Biochemist: The target is DUF370 domain-containing protein, or possibly one domain of it: MSLRIPKERKQVLIYTKNHRIEGEIYLVADSKVADELNVRAREFIAVTNAQIYSTHGDTLLHTSDFVTVSKHAIEVLIEQDVSAE

The starting antibody is: VH: DVQLQESGPSLVKPSQTLSLTCSVTGDSIRRSSNSWIRKFPGNRLEYMGYVSPWGTLDYNPSLKSRISITRDTSKNQYYLDLNSVTTEDTATYYCANRNHKYWGQGTLVTVSA VL: DIVLTQSPATLSVTPGNSVSLSCRASQSVFSSLHWYQQKSHESPRLLIKAASTLLSGIPSRFSGSGSGTDFTLSINSVETEDFGMYFCQQLFSGPFTFGGGTKLEIK

A model of the two together, with the target as the first chain:
Amino acid sequence: MSLRIPKERKQVLIYTKNHRIEGEIYLVADSKVADELNVRAREFIAVTNAQIYSTHGDTLLHTSDFVTVSKHAIEVLIEQDVSAE
Amino acid sequence: DVQLQESGPSLVKPSQTLSLTCSVTGDSIRRSSNSWIRKFPGNRLEYMGYVSPWGTLDYNPSLKSRISITRDTSKNQYYLDLNSVTTEDTATYYCANRNHKYWGQGTLVTVSA
Amino acid sequence: DIVLTQSPATLSVTPGNSVSLSCRASQSVFSSLHWYQQKSHESPRLLIKAASTLLSGIPSRFSGSGSGTDFTLSINSVETEDFGMYFCQQLFSGPFTFGGGTKLEIK
């Protein structure tokens, strides 16, 4: 028997000390990104379809289908406002 | 079923601005990066630029002085303006989104006197 | 700019046989490489993302491998619908360049 928990894809904007990361995270349905960040057993968050920019000058540095971001490196995380749809 | 459709003129005179529209149905352009790509005669593809879900722009440096990508999220459309065109800009222009998973059919733009 | 070199430029194959298409990058792009198919009068079709991830709806006879600078698209038991152009694209560092393409044609 396979346990499958439904997940939702969320667009996020992440600021670290020197970088701005735009991409997607997958969350358990009806959960908030704060819930994932508060899971202390998982010190990293996976960001898919990621674009990595320098904070200064907004230069696109790299893109990647998948990046792993340390939760300790995140200073600000913004979820896209879906109510504007 | 995400669909993209390019629209705009098929003929542009040198030195003018090439302006194209990409109309998107089936999903909001706010949820993906929206790109412009062109194919020259001879089967050469060139990435031109994109606008991100957050409105962040990235342009091919070779075009940066001439290119502008904008969007109107209320119309679910995004746009390409390429200034000061020459015959070297003759190409089939494509819009694409979701990291190039979905493509429009392409529109041939000829730059000729 | 990262240059992607595809080889061979043209590949002739009898349906039922298998082929491999090469894409080589001038510097490491890690696994940030996509493969596209483009048939005459059609738009490019994304087959493989991130070097090896097959997109939903793409036949399992297609596969991708490689990382760093050397990448391969493999087609097991080529079918008549597979003939056309194949392009690679790197999405590691801007500008996101394409390879020059490989034409897959009937022998």
């Amino acid at each position: 028997m396979s346990l499958r928990i439904p997940k939702e894809r969320k667009q996020v904007l992440i600021y670290t000390k020197n970088h701005r990361i735009e991409g997607e995270i997958y969350l358990v349905a009806d959960s908030k990104v704060a819930d994932e960040l508060n899971v202390r057993a998982r010190e990293f968050i996976a960001v898919t379809n990621a674009q990595i920019y320098s904070t200064h000058g907004d230069t696109l540095l790299h893109t990647s289908d998948f990046v792993t971001v340390s939760k300790h490196a995140i200073e600000v995380l913004i979820e896209q406002d879906v109510s504007a749809e | 079923d995400v669909q993209l459709q390019e629209s705009g003129p098929s003929l542009v005179k040198p030195s003018q601005t090439l302006s194209l529209t990409c109309s998107v149905t089936g999903d909001s352009i706010r949820r993906s990066s929206n790109s412009w790509i062109r194919k020259f005669p001879g089967n050469r593809l060139e990435y031109m630029g994109y606008v991100s879900p957050w409105g962040t722009l990235d342009y091919n440096p070779s075009l940066k002085s001439r290119i502008s990508i904008t969007r109107d999220t209320s119309k679910n459309q995004y746009y390409l303006d390429l200034n000061s065109v020459t015959t070297e800009d003759t190409a089939t222009y494509y819009c694409a989104n979701r990291n190039h998973k979905y493509w429009g059919q392409g529109t041939l733009v000829t730059v000729s006197a | 700019d990262i240059v992607l070199t595809q080889s061979p430029a043209t590949l002739s194959v009898t349906p039922g046989n298998s082929v491999s298409l090469s894409c080589r990058a001038s510097q490491s792009v890690f696994s940030s490489l996509h493969w596209y198919q483009q048939k005459s009068h059609e738009s490019p079709r994304l087959l493989i993302k991130a070097a090896s991830t097959l997109l939903s709806g793409i036949p399992s006879r297609f596969s991708g491998s490689g990382s760093g600078t050397d990448f391969t698209l493999s087609i097991n038991s080529v079918e008549t619908e597979d003939f056309g152009m194949y392009f690679c694209q790197q999405l590691f560092s801007g500008p996101f360049t394409f390879g020059g393409g490989t034409k897959l044609e009937i022998k």

Structural biologist: Every structure and binding effect we discuss is a computed prediction, not a laboratory measurement.

Biochemist: Numbering sequentially along each chain, the first step takes light lysine 49 to glutamate, alanine 50 to valine and leucine 91 to glutamate. What do the originals touch?

Structural biologist: Lys49 grazes target Asp65, Ala50 rests against it, and the Leu91 backbone hydrogen-bonds to target Thr63. The variant scores far below the start, with no reliable pose. Added negative charge near an aspartate may be responsible.

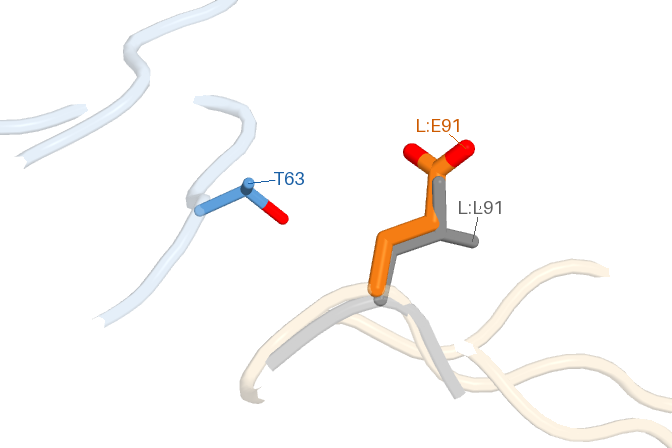
Light leucine 91 to glutamate near target Thr63, overlaid on the earlier pose, with the old side chain gray, the new orange and target residues blue. The close-ups each come from a single predicted structure, whose polar contacts are dashed; the discussion ignores those that don't recur across predictions.

Biochemist: What about light serine 32 to lysine and phenylalanine 92 to isoleucine?

Structural biologist: Ser32 brushes target Thr63, Ser64 and Asp65. Phe92 lies against target His62 and shares a backbone hydrogen bond with Thr63. Predicted binding is worse, and the pose is too uncertain to show why.

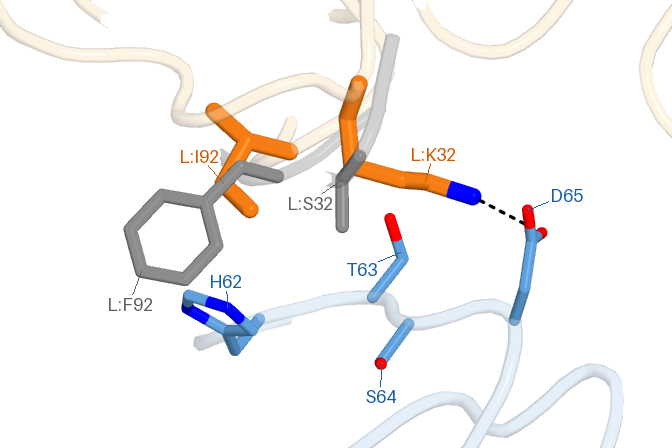
Light serine 32 to lysine and phenylalanine 92 to isoleucine, with target His62 through Asp65.

Biochemist: And heavy aspartate 58 to leucine and asparagine 99 to lysine, with light phenylalanine 92 to leucine?

Structural biologist: Asp58 sits against target Leu60, Asn99 hydrogen-bonds to target Asn49, and Phe92 meets target His62 and Thr63. This scores above the start and becomes the current lead. Leu58 plausibly suits its greasy neighbor better than a charge does, while Lys99 only skims Asn49 and Gln51. Leu92 adds a backbone bond to Thr63, and light Phe30 now reaches His62. No single edit can take the credit.

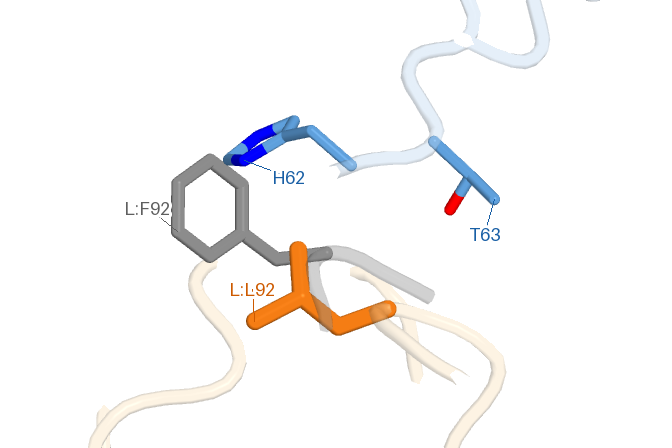
Light phenylalanine 92 to leucine, with target His62 and Thr63.

Biochemist: Next come heavy tryptophan 54 to phenylalanine and light serine 93 to glutamine.

Structural biologist: Trp54 hydrogen-bonds to the target's Val12 backbone and contacts Val12, Leu13, Glu22 and Ile78 through Gln80. Ser93 grazes target Leu60 and Leu61. The pair is predicted to stabilize the complex, so both carry forward. Phe54 covers much of that patch without the bond, and Gln93 remains peripheral. Light Gly94 gains a backbone bond with target Leu60, suggesting a closer fit.

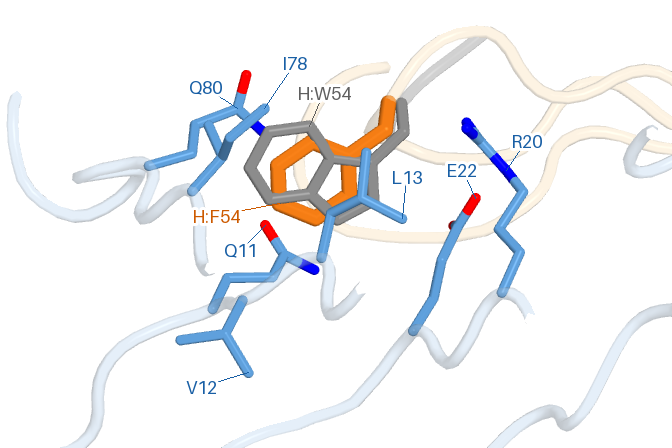
Heavy tryptophan 54 to phenylalanine, with target residues including Val12, Leu13 and Glu22.

Biochemist: How about heavy serine 28 to valine, arginine 30 to valine and serine 52 to isoleucine?

Structural biologist: Ser28 has no lasting contact, Arg30 skims target Gln11 and Gln80 through Val82, and Ser52 hydrogen-bonds to target Glu22. The result scores far below the current lead, without a dependable pose. Isoleucine cannot donate serine's hydrogen bond, which is one possible cause.

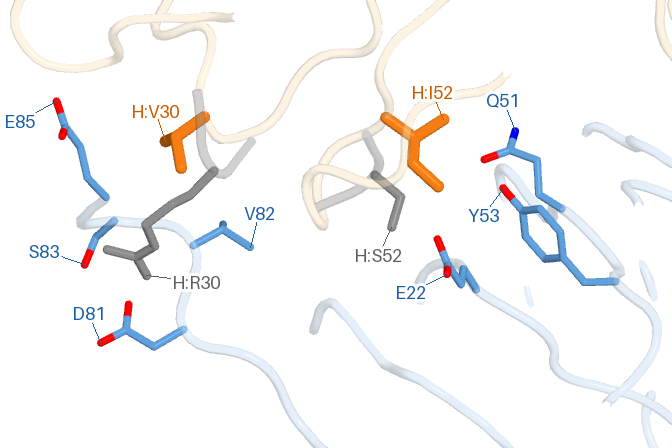
Heavy arginine 30 to valine and serine 52 to isoleucine, with target residues including Glu22 and Val82.

Biochemist: Then light serine 32 to asparagine and leucine 91 to arginine?

Structural biologist: Ser32 brushes target Thr63, which the Leu91 backbone hydrogen-bonds. This version is predicted to bind better and becomes the current lead. The contacts are unchanged and don't explain it, though positive charge might suit a region containing target Asp65.

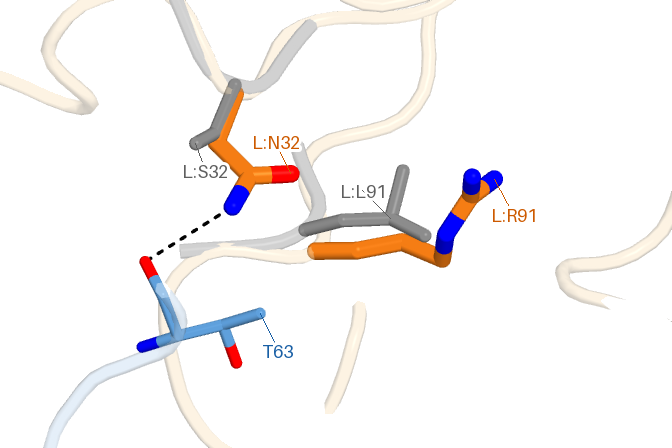
Light serine 32 to asparagine and leucine 91 to arginine, beside target Thr63.

Biochemist: What happens with light arginine 91 to glycine and leucine 92 to valine?

Structural biologist: Both backbones bond to target Thr63, and Leu92 leans on target His62. The variant scores below the current lead, although those contacts survive. Lost charge or a more flexible loop could be the reason.

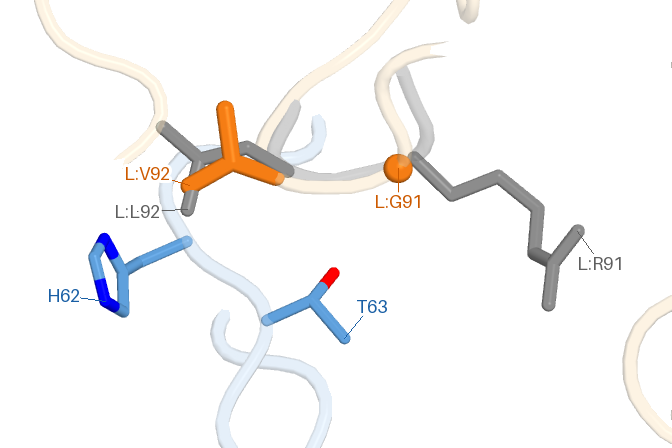
Light arginine 91 to glycine and leucine 92 to valine, with target His62 and Thr63.

Biochemist: And heavy serine 33 to isoleucine with light phenylalanine 30 to glycine?

Structural biologist: Ser33 has no consistent partner, while Phe30 rests on target His62. The score is essentially level, so the current lead stays. Ile33 reaches target Gln51, but the Phe30 contact disappears, as does heavy Arg31's bond to target Gln11. Gains and losses may cancel.

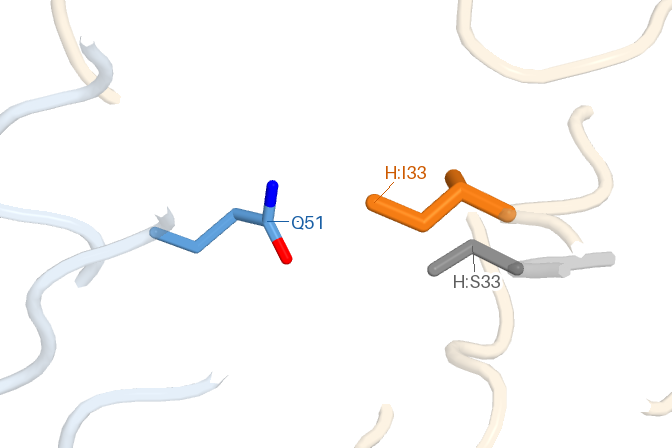
Heavy serine 33 to isoleucine, with target Gln51.

Biochemist: What of heavy threonine 56 to valine and light leucine 92 to valine?

Structural biologist: Thr56 hydrogen-bonds to target Arg20 and Glu22 and nestles against Tyr53 and Gly57. Leu92 meets target His62 and Thr63. Predicted binding is far worse, with no trustworthy pose. Val92 kept its contacts earlier, so suspicion falls on Val56, which has threonine's shape without its hydroxyl.

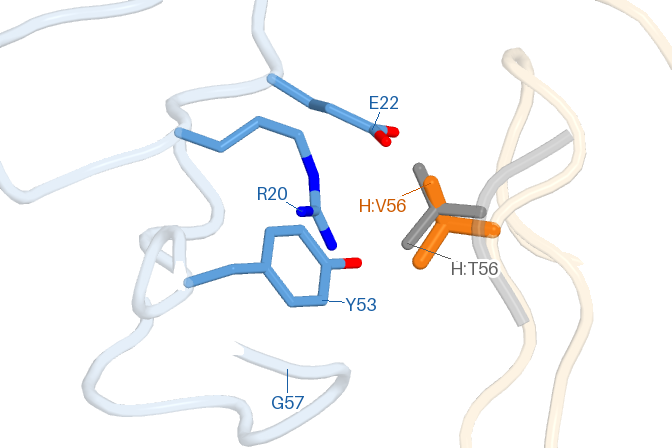
Heavy threonine 56 to valine, with target Arg20, Glu22, Tyr53 and Gly57.

Biochemist: Now heavy leucine 58 to isoleucine and light leucine 92 to methionine.

Structural biologist: Leu58 contacts target Thr59 and Leu60, and Leu92 again has His62 and Thr63. This scores about even with the current lead, and neither edit is kept. Ile58 adds target Tyr53 and Asp58, while Met92 preserves leucine's contacts. Wider contact evidently need not raise the score.

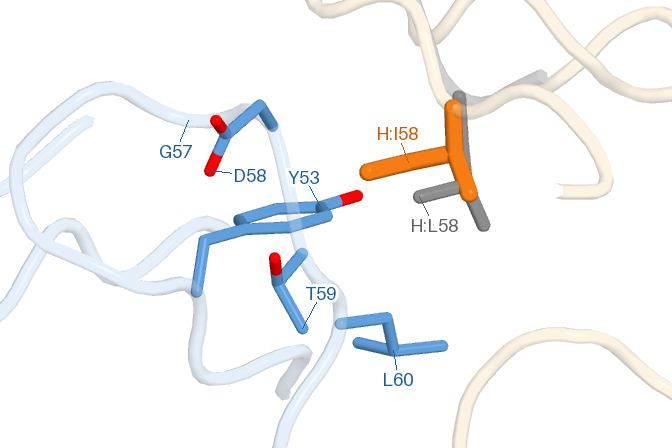
Heavy leucine 58 to isoleucine, with target Tyr53 and Gly57 through Leu60.

Biochemist: How do heavy tyrosine 50 to lysine and light phenylalanine 96 to tyrosine fare?

Structural biologist: Tyr50 hydrogen-bonds to target Tyr53, and Phe96 sits against target Leu60. Together the edits are predicted to destabilize the complex greatly. Both new residues bond to target Gln51, but the Tyr53 bond goes, and heavy Phe54 and Thr56 lose some packing. Tyr50 may help seat that loop.

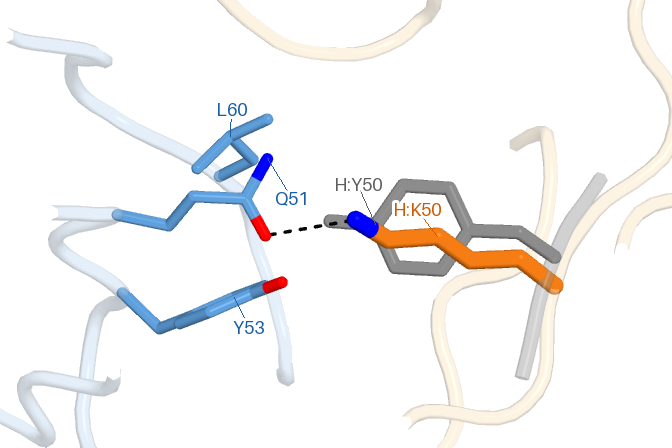
Heavy tyrosine 50 to lysine, with target Gln51, Tyr53 and Leu60.

Biochemist: And heavy lysine 99 to proline, with light phenylalanine 30 to glycine and arginine 91 to leucine?

Structural biologist: In the current lead, Lys99 hydrogen-bonds to target Asn49, Phe30 touches His62, and the Arg91 backbone bonds to Thr63. The trio scores far below it. Leu91 keeps its bond, but Pro99 and Gly30 lose contact, and light Gly94 releases target Leu60. Proline may distort its loop, and two positive charges vanish.

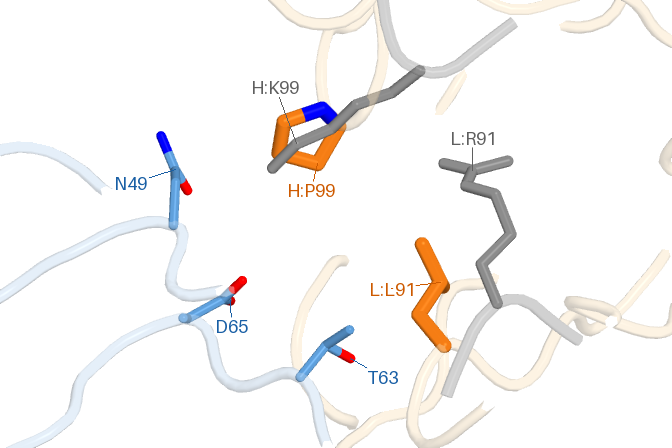
Heavy lysine 99 to proline and light arginine 91 to leucine, with target Asn49, Thr63 and Asp65.

Biochemist: What about heavy phenylalanine 54 to proline and light phenylalanine 30 to valine?

Structural biologist: Phe54 spans target Gln11 through Leu13, Glu22 and Ile78 through Gln80, while Phe30 touches only His62. The variant is predicted to bind far worse, and its placement is uncertain. Losing the broad aromatic contact at 54 seems the likelier cause.

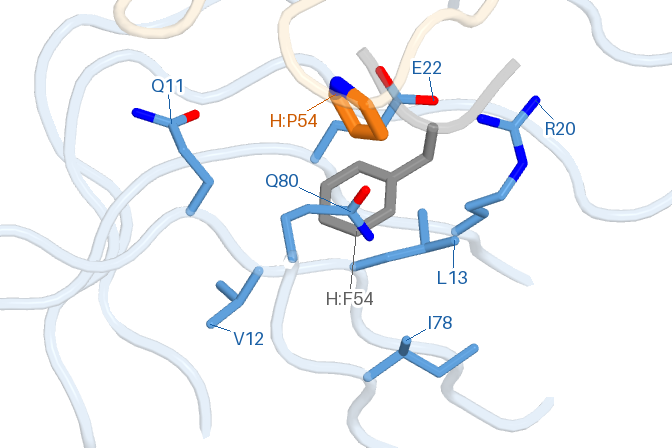
Heavy phenylalanine 54 to proline, with target residues including Val12, Leu13 and Ile78.

Biochemist: Then heavy tyrosine 50 to leucine and leucine 58 to threonine, plus light leucine 92 to tyrosine?

Structural biologist: Tyr50 bonds to target Tyr53, Leu58 lies on Thr59 and Leu60, and Leu92 engages His62 and Thr63. The score falls far below the current lead's. Leu50 and Thr58 hardly reach the target, and Tyr92 loses a backbone bond. New bonds elsewhere to target Gln51 and Thr63 apparently cannot compensate.

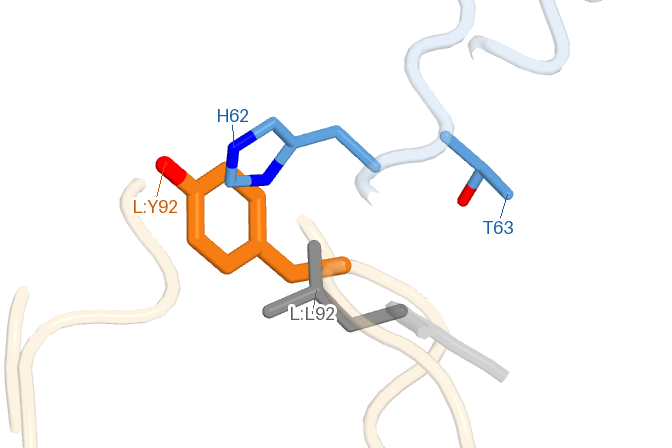
Light leucine 92 to tyrosine, with target His62 and Thr63.

Biochemist: And heavy lysine 99 to glutamine with light phenylalanine 96 to tryptophan?

Structural biologist: Lys99 bonds to target Asn49, and Phe96 contacts target Leu60. Binding is predicted to be worse. Gln99 merely brushes Asn49, and Trp96 gains no partner, so the lost bond or charge may matter.

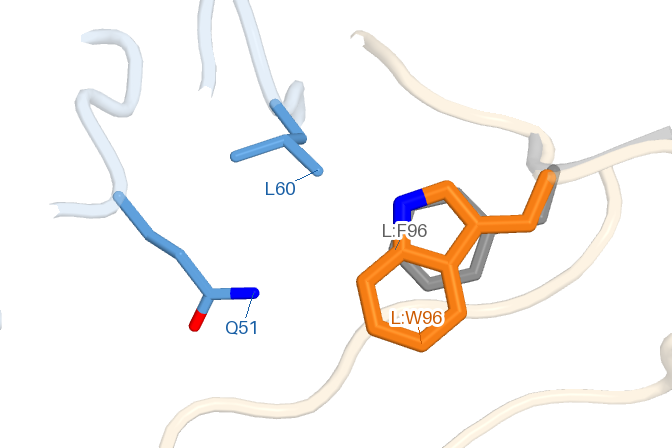
Light phenylalanine 96 to tryptophan, with target Gln51 and Leu60.

Biochemist: How about heavy phenylalanine 54 to leucine and light asparagine 32 to alanine?

Structural biologist: Phe54 covers the patch around target Leu13, and Asn32 grazes target Thr63. This scores far below the current lead, with no credible pose. Position 54 may need a flat ring, beyond simple hydrophobicity.

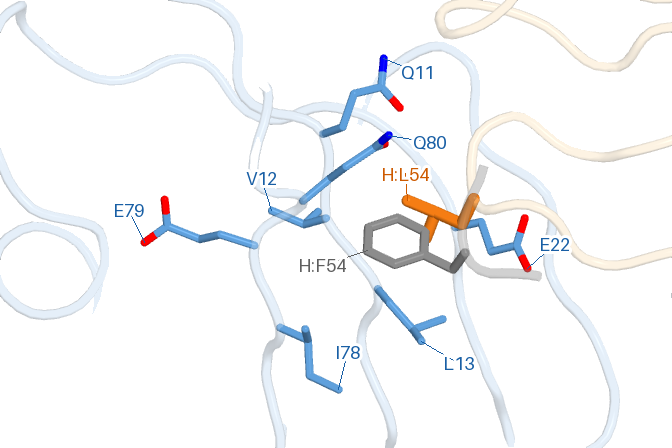
Heavy phenylalanine 54 to leucine, with target residues including Leu13, Glu22 and Gln80.

Biochemist: What of heavy serine 28 to isoleucine, threonine 56 to histidine and leucine 57 to isoleucine?

Structural biologist: Ser28 lacks a steady partner, Thr56 bonds to target Arg20 and Glu22, and Leu57 skims target Gly57. The edits are predicted to destabilize the complex severely, leaving the pose unresolved. Histidine may be too bulky to replace threonine's hydroxyl.

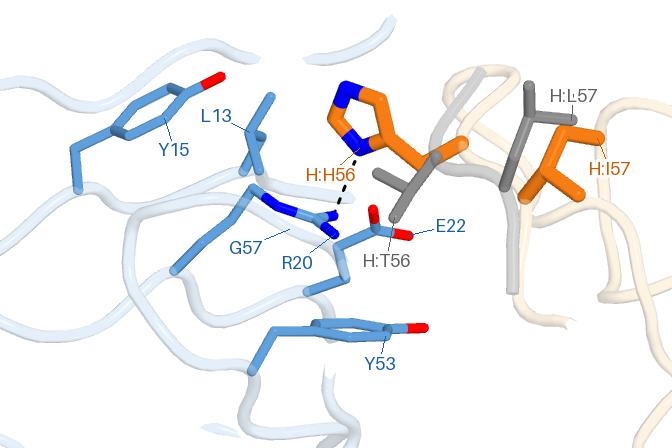
Heavy threonine 56 to histidine and leucine 57 to isoleucine, with target residues including Arg20, Glu22 and Gly57.

Biochemist: And heavy serine 28 to histidine with leucine 58 to isoleucine?

Structural biologist: Ser28 has no regular contact, and Leu58 touches target Thr59 and Leu60. The pair scores above the current lead, and both edits stay. His28 reaches target Val82, and Ile58 again adds Tyr53 and Asp58. Ile58 brought no gain alongside light Met92, which hints at a role for His28 without isolating it.

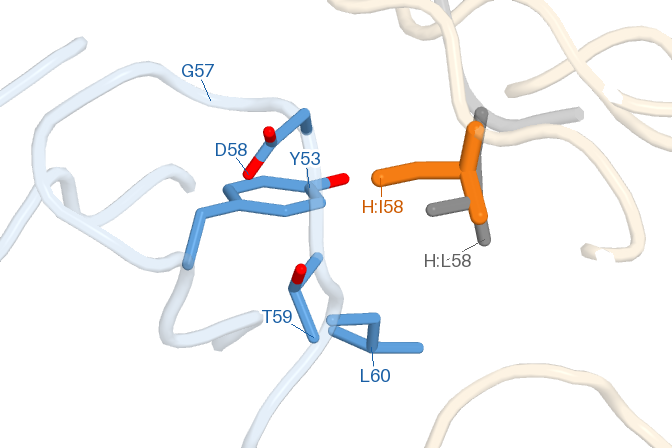
Heavy leucine 58 to isoleucine, beside target Tyr53 and Gly57 through Leu60.

Biochemist: Which design comes out best overall?

Structural biologist: That last one, predicted to bind far better than the start, with a confidently modelled interface. It carries heavy His28, Phe54, Ile58 and Lys99, and light Asn32, Arg91, Leu92 and Gln93: VH: DVQLQESGPSLVKPSQTLSLTCSVTGDHIRRSSNSWIRKFPGNRLEYMGYVSPFGTLIYNPSLKSRISITRDTSKNQYYLDLNSVTTEDTATYYCANRKHKYWGQGTLVTVSA VL: DIVLTQSPATLSVTPGNSVSLSCRASQSVFSNLHWYQQKSHESPRLLIKAASTLLSGIPSRFSGSGSGTDFTLSINSVETEDFGMYFCQQRLQGPFTFGGGTKLEIK

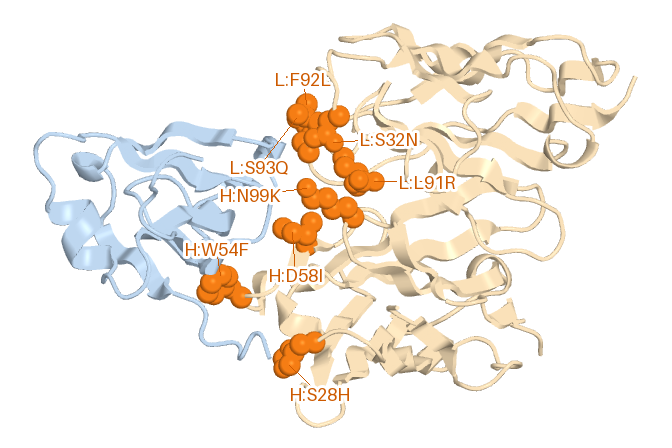
The final complex, with the target pale blue, the antibody pale orange and side chains differing from the start as orange spheres.

Biochemist: So what does this target want?

Structural biologist: On the heavy chain, the predictions favor an aromatic ring at 54 over target Val12 and Leu13, small hydroxyl residues at 52 and 56 for target Glu22 and Arg20, and Tyr50 for target Tyr53. They also favor a branched hydrophobic residue at 58 against target Leu60, Lys99 near target Asn49, and His28 by target Val82.

On the light chain, they favor backbone bonds from 91, 92 and 94 to target Thr63 and Leu60, with arginine at 91, leucine or methionine at 92, and Phe96 against Leu60. They argue against removing those heavy-chain rings or hydroxyls, putting proline at heavy 54 or 99, and adding acids near target Asp65. Because the edits come in groups, each preference remains an inference.